# Tuning a minibinder against a YlbF family regulator

The target is a YlbF family regulator from a Clostridia bacterium.

Target sequence: MSVYDKAYELAQALINSPEYLHYMACKEKLEKDLASYSMLQHFRRQQWEVQMFRLLGHEVNEEVTQELEQLYAYLSAEPVINEYLTAEYQFSRMVSTVQKILSEAIGFWTVDEPCDKNIN

Starting binder: SDAFRRLKEFIRDLFKNKPGAPELLAELDEQIDIGEAAAEEEDEEGVEAAMQAMIDLVDDFRDNNQ

Folding the sequences together gives this model.
């Protein structure tokens, strides 16, 4: 069995997991609420633009940052959005764990630090 | 869903002491009517257009009041 056959098995395990199935159910419910979905997508686009602006070395107005934080709190108070964000977070943690397992096994390091095998 | 109306309330609170806020809110009401009608017809493109128009109105208002 090839490495790629194993990768397909992993993908099947992920999409059959309770975490993924719950995330997809919450996503479907949110997508049917077109206005809520559009509002959340727009918030995420604004958030990404601010992060890119900072990465390019530009100074971001603190009022803009505070407004985005207030908007997020406002959006996450809506049940359909809250359920989706919670489910997305849970599944994202599963994916991050899989990525960590792979990274540790193959030893691909992209950060400037010594390889230390005495703890981790 | 009242997502458009909740966004308007958020915008109202954000600018409640700014000159021109009542005019901004009136312009937002027009887009909310359009967006709610689009949502009722399951028109995703129409909902997104109305949401973007509301955001553009707020951005223009902020720029003109800075």
């Amino acid at each position: 069995m090839s490495v790629y056959d194993k990768a397909y098995e992993l993908a099947q395990a992920l999409i059959n997991s309770p975490e993924y199935l719950h995330y997809m159910a919450c996503k479907e419910k949110l997508e049917k609420d077109l206005a809520s979905y559009s509002m959340l997508q727009h918030f995420r686009r604004q958030q990404w633009e601010v992060q890119m602006f900072r990465l390019l070395g530009h100074e971001v107005n603190e009022e803009v940052t505070q407004e985005l934080e207030q908007l997020y709190a406002y959006l996450s108070a809506e049940p359909v959005i809250n359920e989706y964000l919670t489910a997305e977070y849970q599944f994202s943690r599963m994916v991050s764990t899989v990525q960590k397992i792979l990274s540790e096994a193959i030893g691909f390091w992209t950060v400037d630090e010594p390889c230390d095998k005495n703890i981790n | 869903s009242d997502a458009f109306r909740r966004l308007k309330e958020f915008i109202r609170d954000l600018f409640k002491n700014k000159p021109g806020a009542p005019e901004l809110l009136a312009e937002l009401d027009e887009q909310i009517d359009i967006g709610e009608a689009a949502a009722e017809e399951e028109d995703e493109e129409g909902v997104e257009a109305a949401m973007q128009a509301m955001i553009d109105l707020v951005d223009d208002f902020r720029d003109n009041n800075q």

Every structure here is a computer model, and every gain, loss or tie in binding is predicted rather than measured.

## E9K and E44Q

Q: Binder E9, in helix 1, grazes the target's Y74, while E44, in helix 3, rests against the target's L34. Would E9K with E44Q make the binder better?

A: Probably not; it looks worse, and the model cannot place the mutant reliably. Both mutations remove negative charge, but their effects cannot be separated. The starting binder remains the working design.

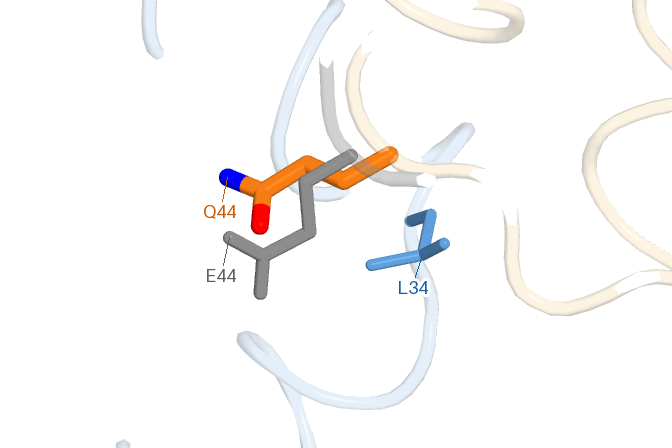
E44Q beside target L34, with the old side chain in gray, the new one in orange and target residues in blue. These views use one predicted model apiece and draw its polar contacts as dashes; the discussion ignores those that don't recur across predictions.

## A39V

Q: Binder A39, in helix 2, only brushes the target's L34. Would A39V strengthen the grip?

A: No, predicted binding stays roughly where it was. Valine just reaches the target's A35, probably too lightly to matter, and binder E48 loses its salt bridge to target R45. Alanine stays.

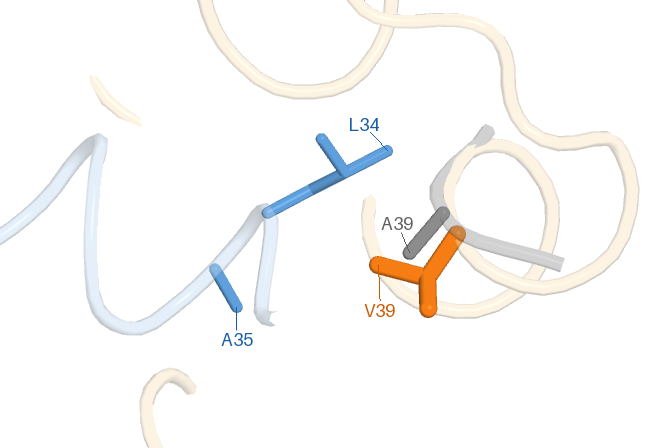
A39V with target L34 and A35.

## I55T and R62H

Q: In binder helix 3, I55 leans on the target's H42 and R62 forms a salt bridge with the target's E67. Should I55T and R62H go into affinity maturation?

A: Yes; together they are predicted to boost binding. T55 hydrogen-bonds to target H42 and touches Q46, while H62 hydrogen-bonds to target E63 and E67 and lies against V64. Binder K18 also gains a salt bridge to E67, though some contacts with target L34 and S38 disappear. The new polar pairings may explain the gain, but neither mutation can claim it alone. Both enter the working design.

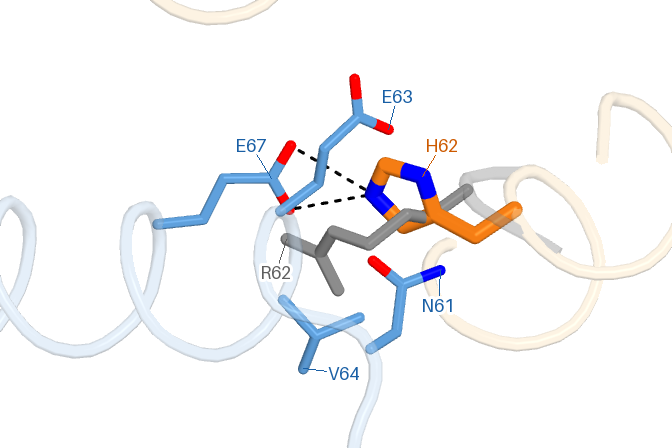
R62H with target N61, E63, V64 and E67, the old binder overlaid on the new pose.

## F10Y and M51T

Q: Binder F10, in helix 1, nestles among the target's Q70, L71 and Y74. M51, in helix 3, contacts the target's M39 and H42, with a backbone hydrogen bond to the latter. Would F10Y with M51T be expected to raise or lower binding?

A: Lower it, most likely by a lot. No trustworthy complex emerges. Each mutation brings a hydroxyl to a largely nonpolar contact, so either could be costly. The pair is dropped.

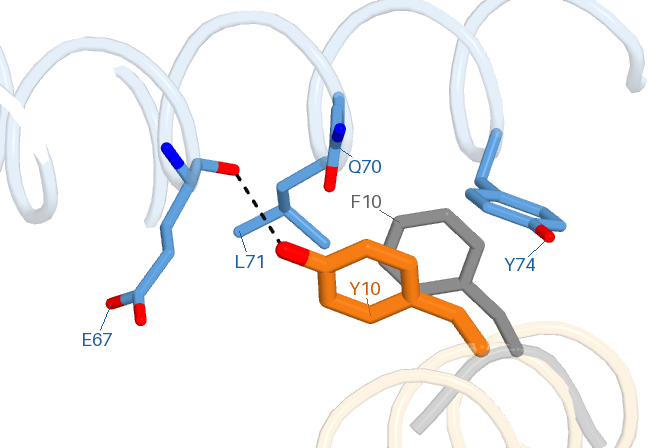
F10Y among target E67, Q70, L71 and Y74.

## A3P and E48D

Q: Binder A3, early in helix 1, touches the target's A35 and M39. E48, in helix 3, hydrogen-bonds to the target's H42 and pairs with its R45. Would A3P with E48D improve the binder?

A: Probably not; it looks far worse, with no dependable pose. Proline can disturb a helix and aspartate has less reach than glutamate, but this mutant cannot apportion the blame. Neither is kept.

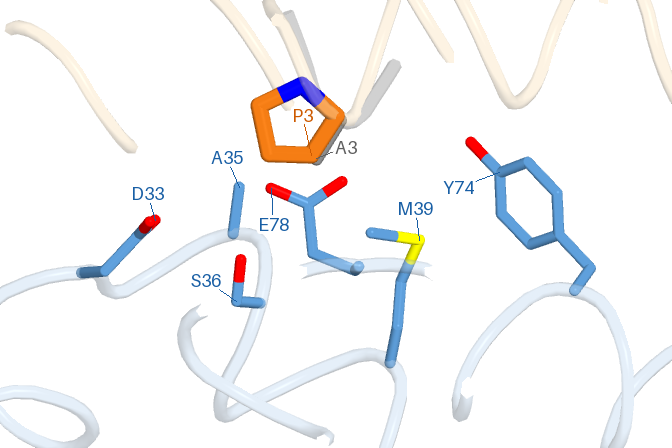
A3P with target D33, A35, S36, M39, Y74 and E78.

## L14T and M51A

Q: Binder L14, in helix 1, lies against the target's E67, and M51 covers the target's M39 and H42. Would L14T with M51A tighten the hold?

A: No, the predicted grip is much weaker, and the binder's placement becomes uncertain. Shrinking two hydrophobic side chains at once plausibly leaves too little surface buried. The working design is unchanged.

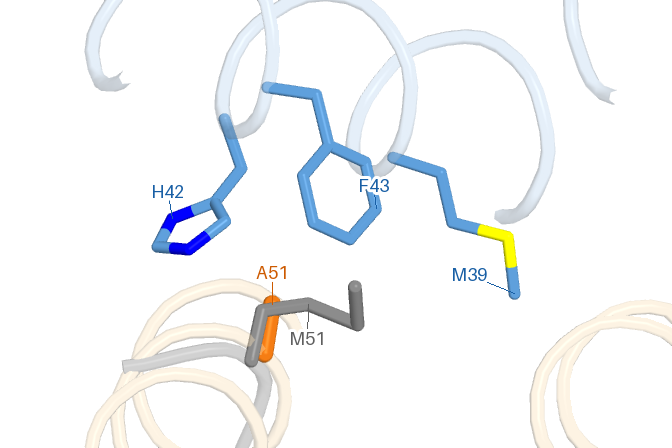
M51A near target M39, H42 and F43, the mutant overlaid on the earlier design's pose.

## M51I

Q: Binder M51 still sits against the target's M39 and H42. Does M51I alone belong in affinity maturation?

A: Yes; it is predicted to improve binding. Isoleucine keeps both neighbors and adds target S38 and F43. Binder L7 now reaches target F43 and L71, and R6 hydrogen-bonds to the backbone of target Y74, although K18 loses its salt bridge. The branched side chain may help this particular design settle into the hydrophobic patch. M51I is carried forward.

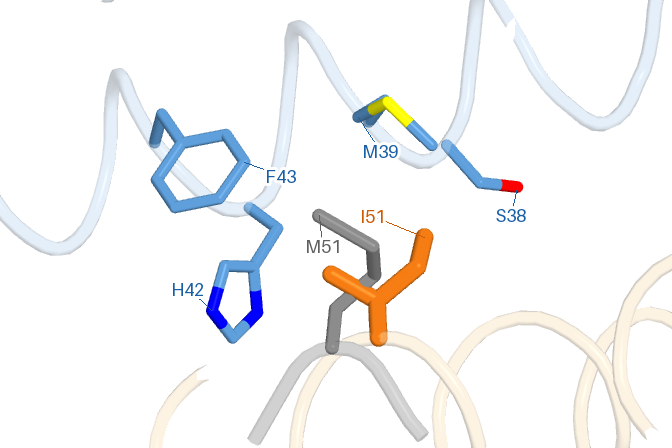
M51I with target S38, M39, H42 and F43.

## S1N

Q: Binder S1, in the loop before helix 1, hydrogen-bonds to the target's D33. Is S1N expected to raise or lower binding?

A: Lower it sharply, most likely. The model finds no convincing arrangement. Asparagine can also donate hydrogen bonds, so the contacts do not readily explain so large a loss; its extra size may be awkward here. Serine stays.

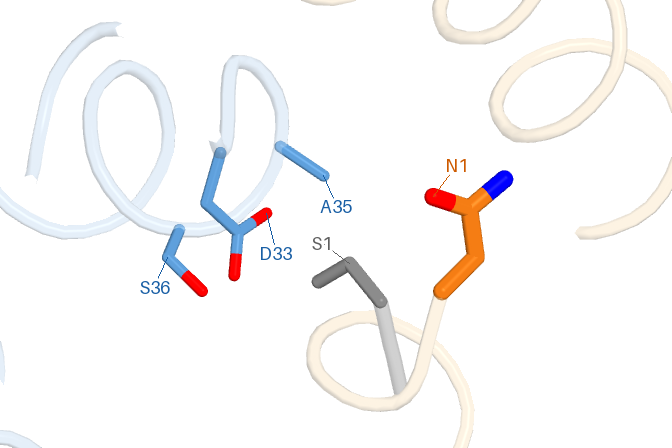
S1N near target D33, A35 and S36.

## A3D

Q: Binder A3 is tucked against the target's A35, S36 and M39. Would A3D make a better binder?

A: Probably not; it looks much worse and cannot be positioned with confidence. A larger, charged group probably fits poorly in this snug, uncharged spot, with the target's acidic D33 nearby. Alanine is retained.

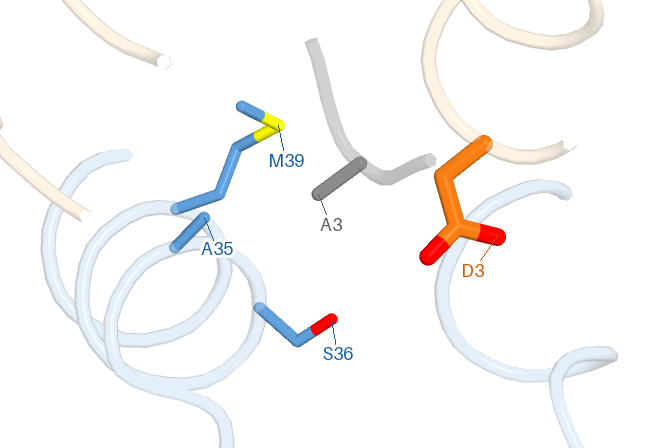
A3D near target A35, S36 and M39, the mutant overlaid on the earlier design's pose.

## E44L and Q52Y

Q: Along binder helix 3, E44 meets the target's L34 and Q52 meets its H42. Would E44L with Q52Y strengthen the grip?

A: No, they are predicted to weaken it greatly, leaving no reliable pose. Leucine beside leucine and tyrosine beside histidine sound compatible, and the contacts do not explain the loss. Both are set aside.

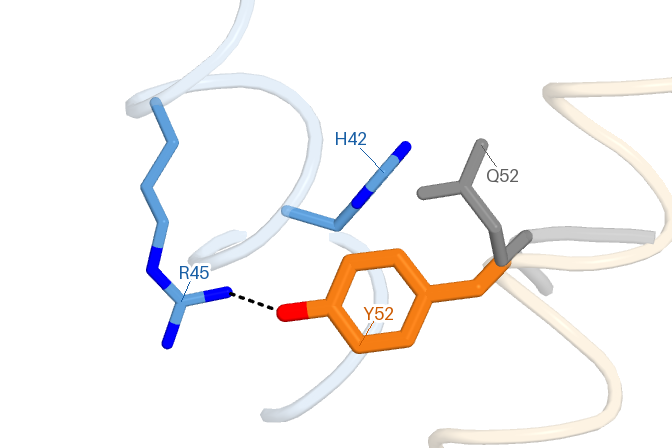
Q52Y beside target H42 and R45.

## E48D

Q: Binder E48 lies against the target's H42, hydrogen-bonds to it and forms a salt bridge with the target's R45. Should E48D go forward by itself?

A: No; it is predicted to undermine binding badly. Aspartate keeps the salt bridge but trades H42 for a hydrogen bond to target S38, and binder R6 loses its bond to the backbone of target Y74. The shorter side chain seems costly where glutamate is engaging H42. E48 stays.

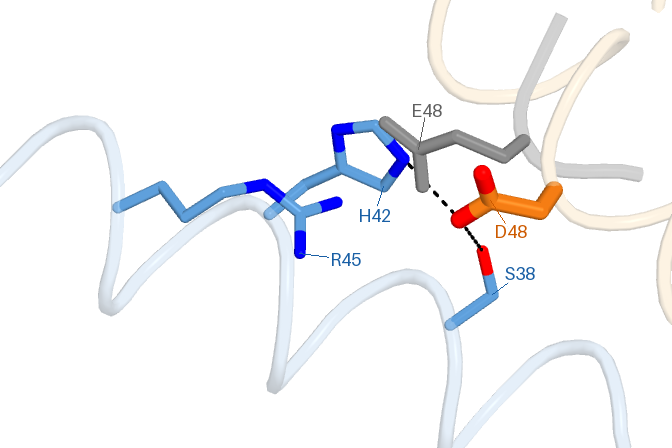
E48D with target S38, H42 and R45.

## L7Y

Q: Binder L7, in helix 1, sits in a hydrophobic patch formed by the target's M39, F43 and L71. Would L7Y be expected to raise or lower binding?

A: Raise it, most likely. Tyrosine meets the same three residues, and its broad ring may fill the space better. Nearby contacts shift too: binder D2, R6 and E9 gain contacts with target E78, A77 and Y74 respectively, while A3 leaves target A35 and M39. L7Y joins the working design.

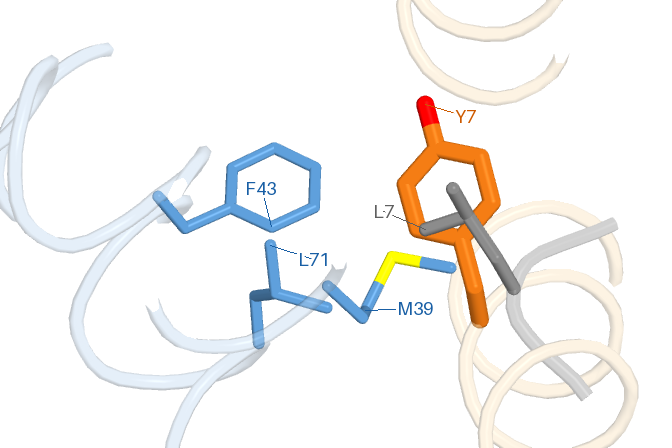
L7Y against target M39, F43 and L71.

## V47F and I51W

Q: In binder helix 3, V47 touches the target's L34, and I51 spans the target's S38, M39 and H42. Would V47F with I51W make the binder better?

A: Probably not; it looks worse. The binder adopts a different pose, with F47 only skimming target L34 and W51 moving to target L34 and A35. The two large rings may be more than the original arrangement can accommodate. Neither is adopted.

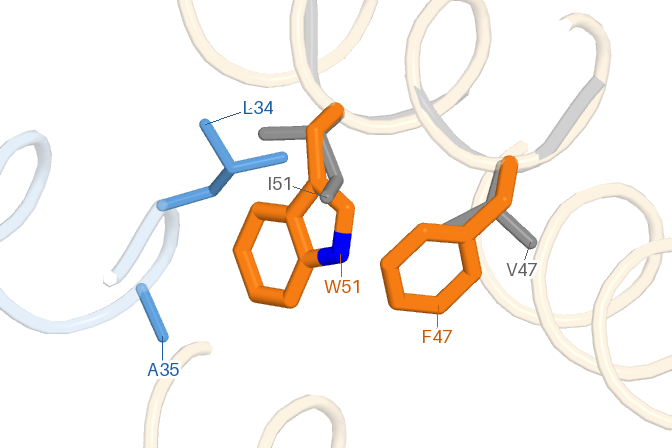
I51W and V47F near target L34 and A35, the old binder overlaid on the new pose.

## A39V with Y7 in place

Q: Binder A39 now lightly brushes the target's L34 and A35. Would A39V strengthen the grip in this setting?

A: No, computed binding is about the same. Valine makes fuller contact with both residues, yet this edge of the interface seems to contribute little. The working design keeps alanine.

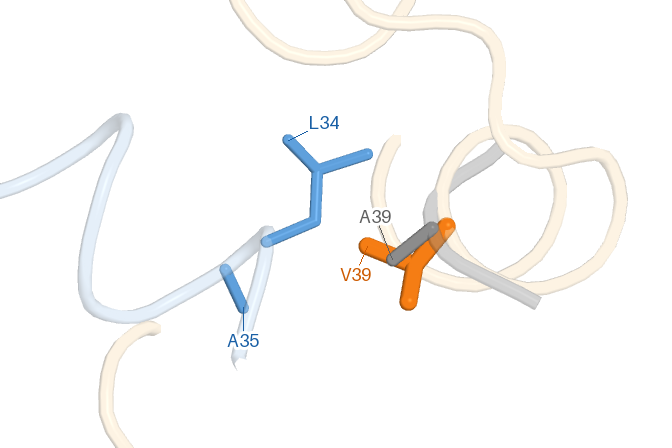
A39V next to target L34 and A35.

## Y7M

Q: Binder Y7 bridges the target's M39, F43 and L71. Should Y7M go into affinity maturation?

A: No; it is predicted to cut binding steeply. Methionine keeps M39 and F43 but misses L71, and the contacts that binder D2, R6 and E9 gained with tyrosine vanish. A slim, flexible chain probably cannot span the patch as the ring does. Tyrosine stays.

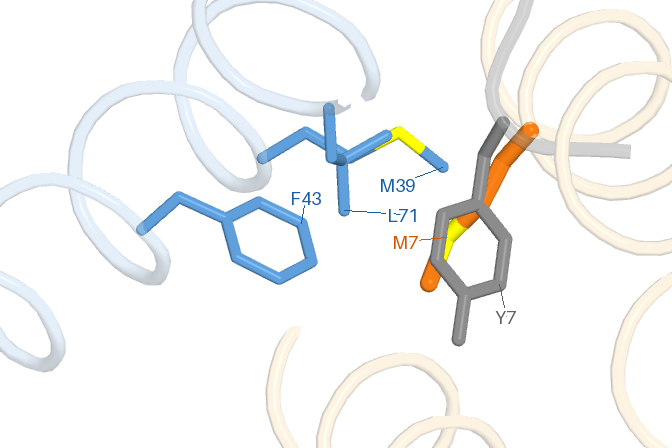
Y7M with target M39, F43 and L71.

## Y7F and L14Q

Q: Binder Y7 contacts the target's M39, F43 and L71, while L14 rests on the target's E67. Would Y7F with L14Q be expected to raise or lower binding?

A: Lower it, most likely. Phenylalanine keeps all three neighbors, but Q14 only grazes target E67 and Q70. Binder R6 and E9 gain hydrogen bonds to target Y74, while contacts from D2 to target E78 and from R6 to target A77 go. The missing hydroxyl, the lost leucine or both could be responsible. The pair is dropped.

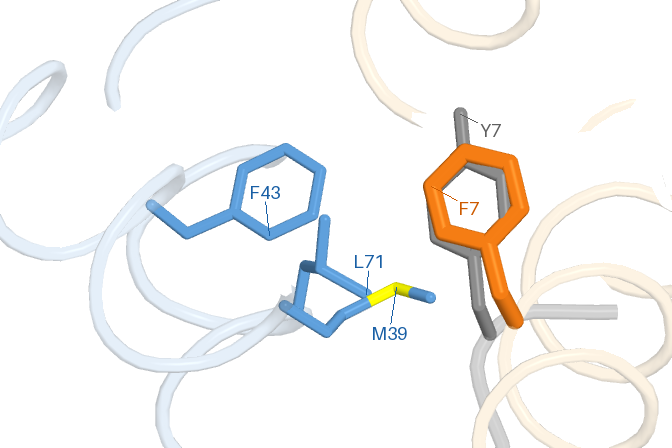
Y7F beside target M39, F43 and L71.

## F10L and A39K

Q: Binder F10 is surrounded by the target's E67, Q70, L71 and Y74, whereas A39 hardly reaches the target's L34 and A35. Would F10L with A39K improve the binder?

A: Probably not; it looks far worse, without a credible pose. Losing a well-enclosed ring is a plausible cause, but a lysine beside nonpolar residues could also hurt. Neither is carried forward.

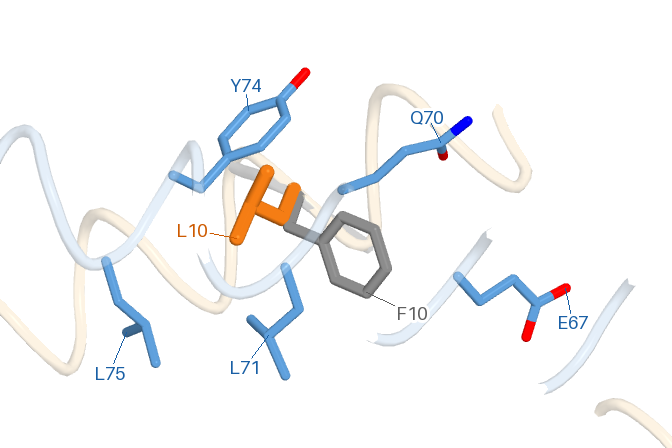
F10L among target E67, Q70, L71, Y74 and L75, the mutant overlaid on the earlier design's pose.

## I51M

Q: Binder I51 touches the target's S38, M39 and H42. Would restoring methionine with I51M strengthen the grip?

A: No, modelled binding stays about level. Methionine holds M39 and H42 but not S38, and binder Y7 and T55 lose touch with target F43. Isoleucine's earlier advantage seems to depend on its surroundings, and may matter less with tyrosine at position 7. I51 stays.

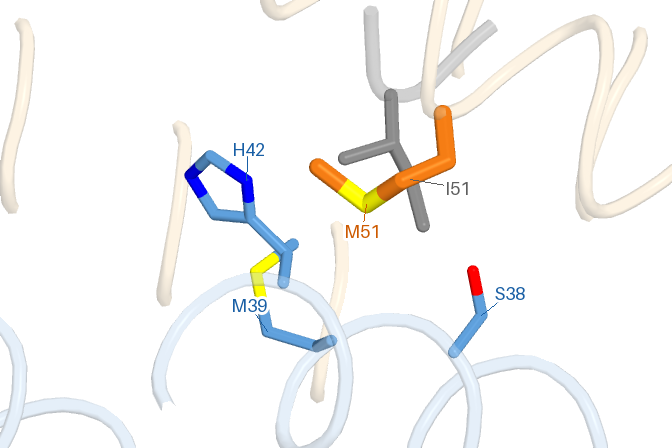
I51M with target S38, M39 and H42.

## E48D with Y7 in place

Q: Binder E48 now makes only glancing contact with the target's S38. Should E48D go into affinity maturation in this setting?

A: Optional; predicted binding is essentially unaffected. Aspartate hydrogen-bonds to S38. Unlike before, glutamate has no bond to target H42 to give up, which may explain why shortening it is now tolerated. The working design keeps E48.

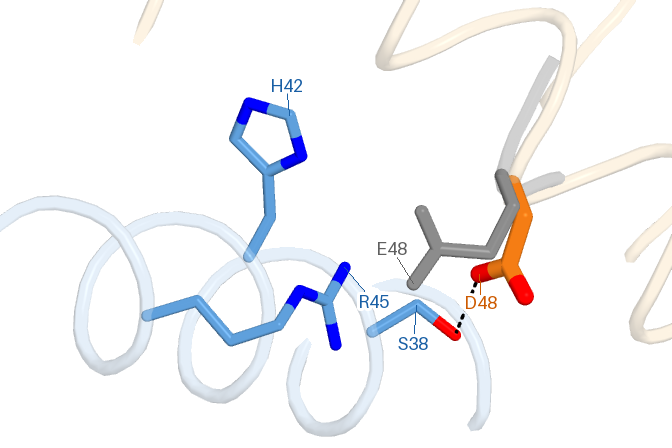
E48D near target S38, H42 and R45.

## What this target wants from a binder

The best design carries L7Y, M51I, I55T and R62H. It has a confidently modelled interface and is predicted to bind far better than the starting binder.

Final sequence: SDAFRRYKEFIRDLFKNKPGAPELLAELDEQIDIGEAAAEEEDEEGVEAAIQAMTDLVDDFHDNNQ

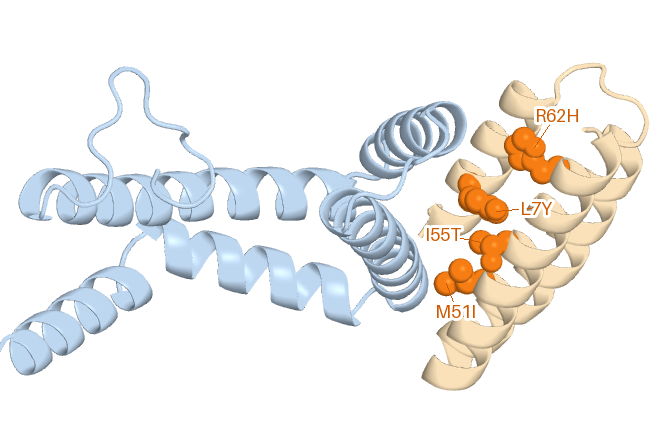
The whole final complex, with the target in pale blue, the binder in pale orange and side chains that differ from the start as orange spheres.

The predictions favor a hydrophobic center carried by binder helices 1 and 3. At position 7 they prefer tyrosine to leucine or methionine, spanning target M39, F43 and L71. Position 51 suits a medium-sized hydrophobic residue, isoleucine or methionine, against target M39 and H42. F10, beside target L71 and Y74, and L14, beside target E67, look worth keeping, although they were only changed in double mutants.

Around that center, the models favor T55 and H62 as a pair, facing target H42 and E67 respectively, and they retain binder R6's salt bridge to target E78. The binder's N-terminus appears to need small residues, with serine at position 1 bonding to target D33 and alanine at position 3 against target S36.

The predictions argue against asparagine at position 1, aspartate at position 3, methionine at position 7 and large rings at 47 and 51 together. Valine at position 39 offers no computed gain, and shortening E48 looks risky when it is bonded to target H42.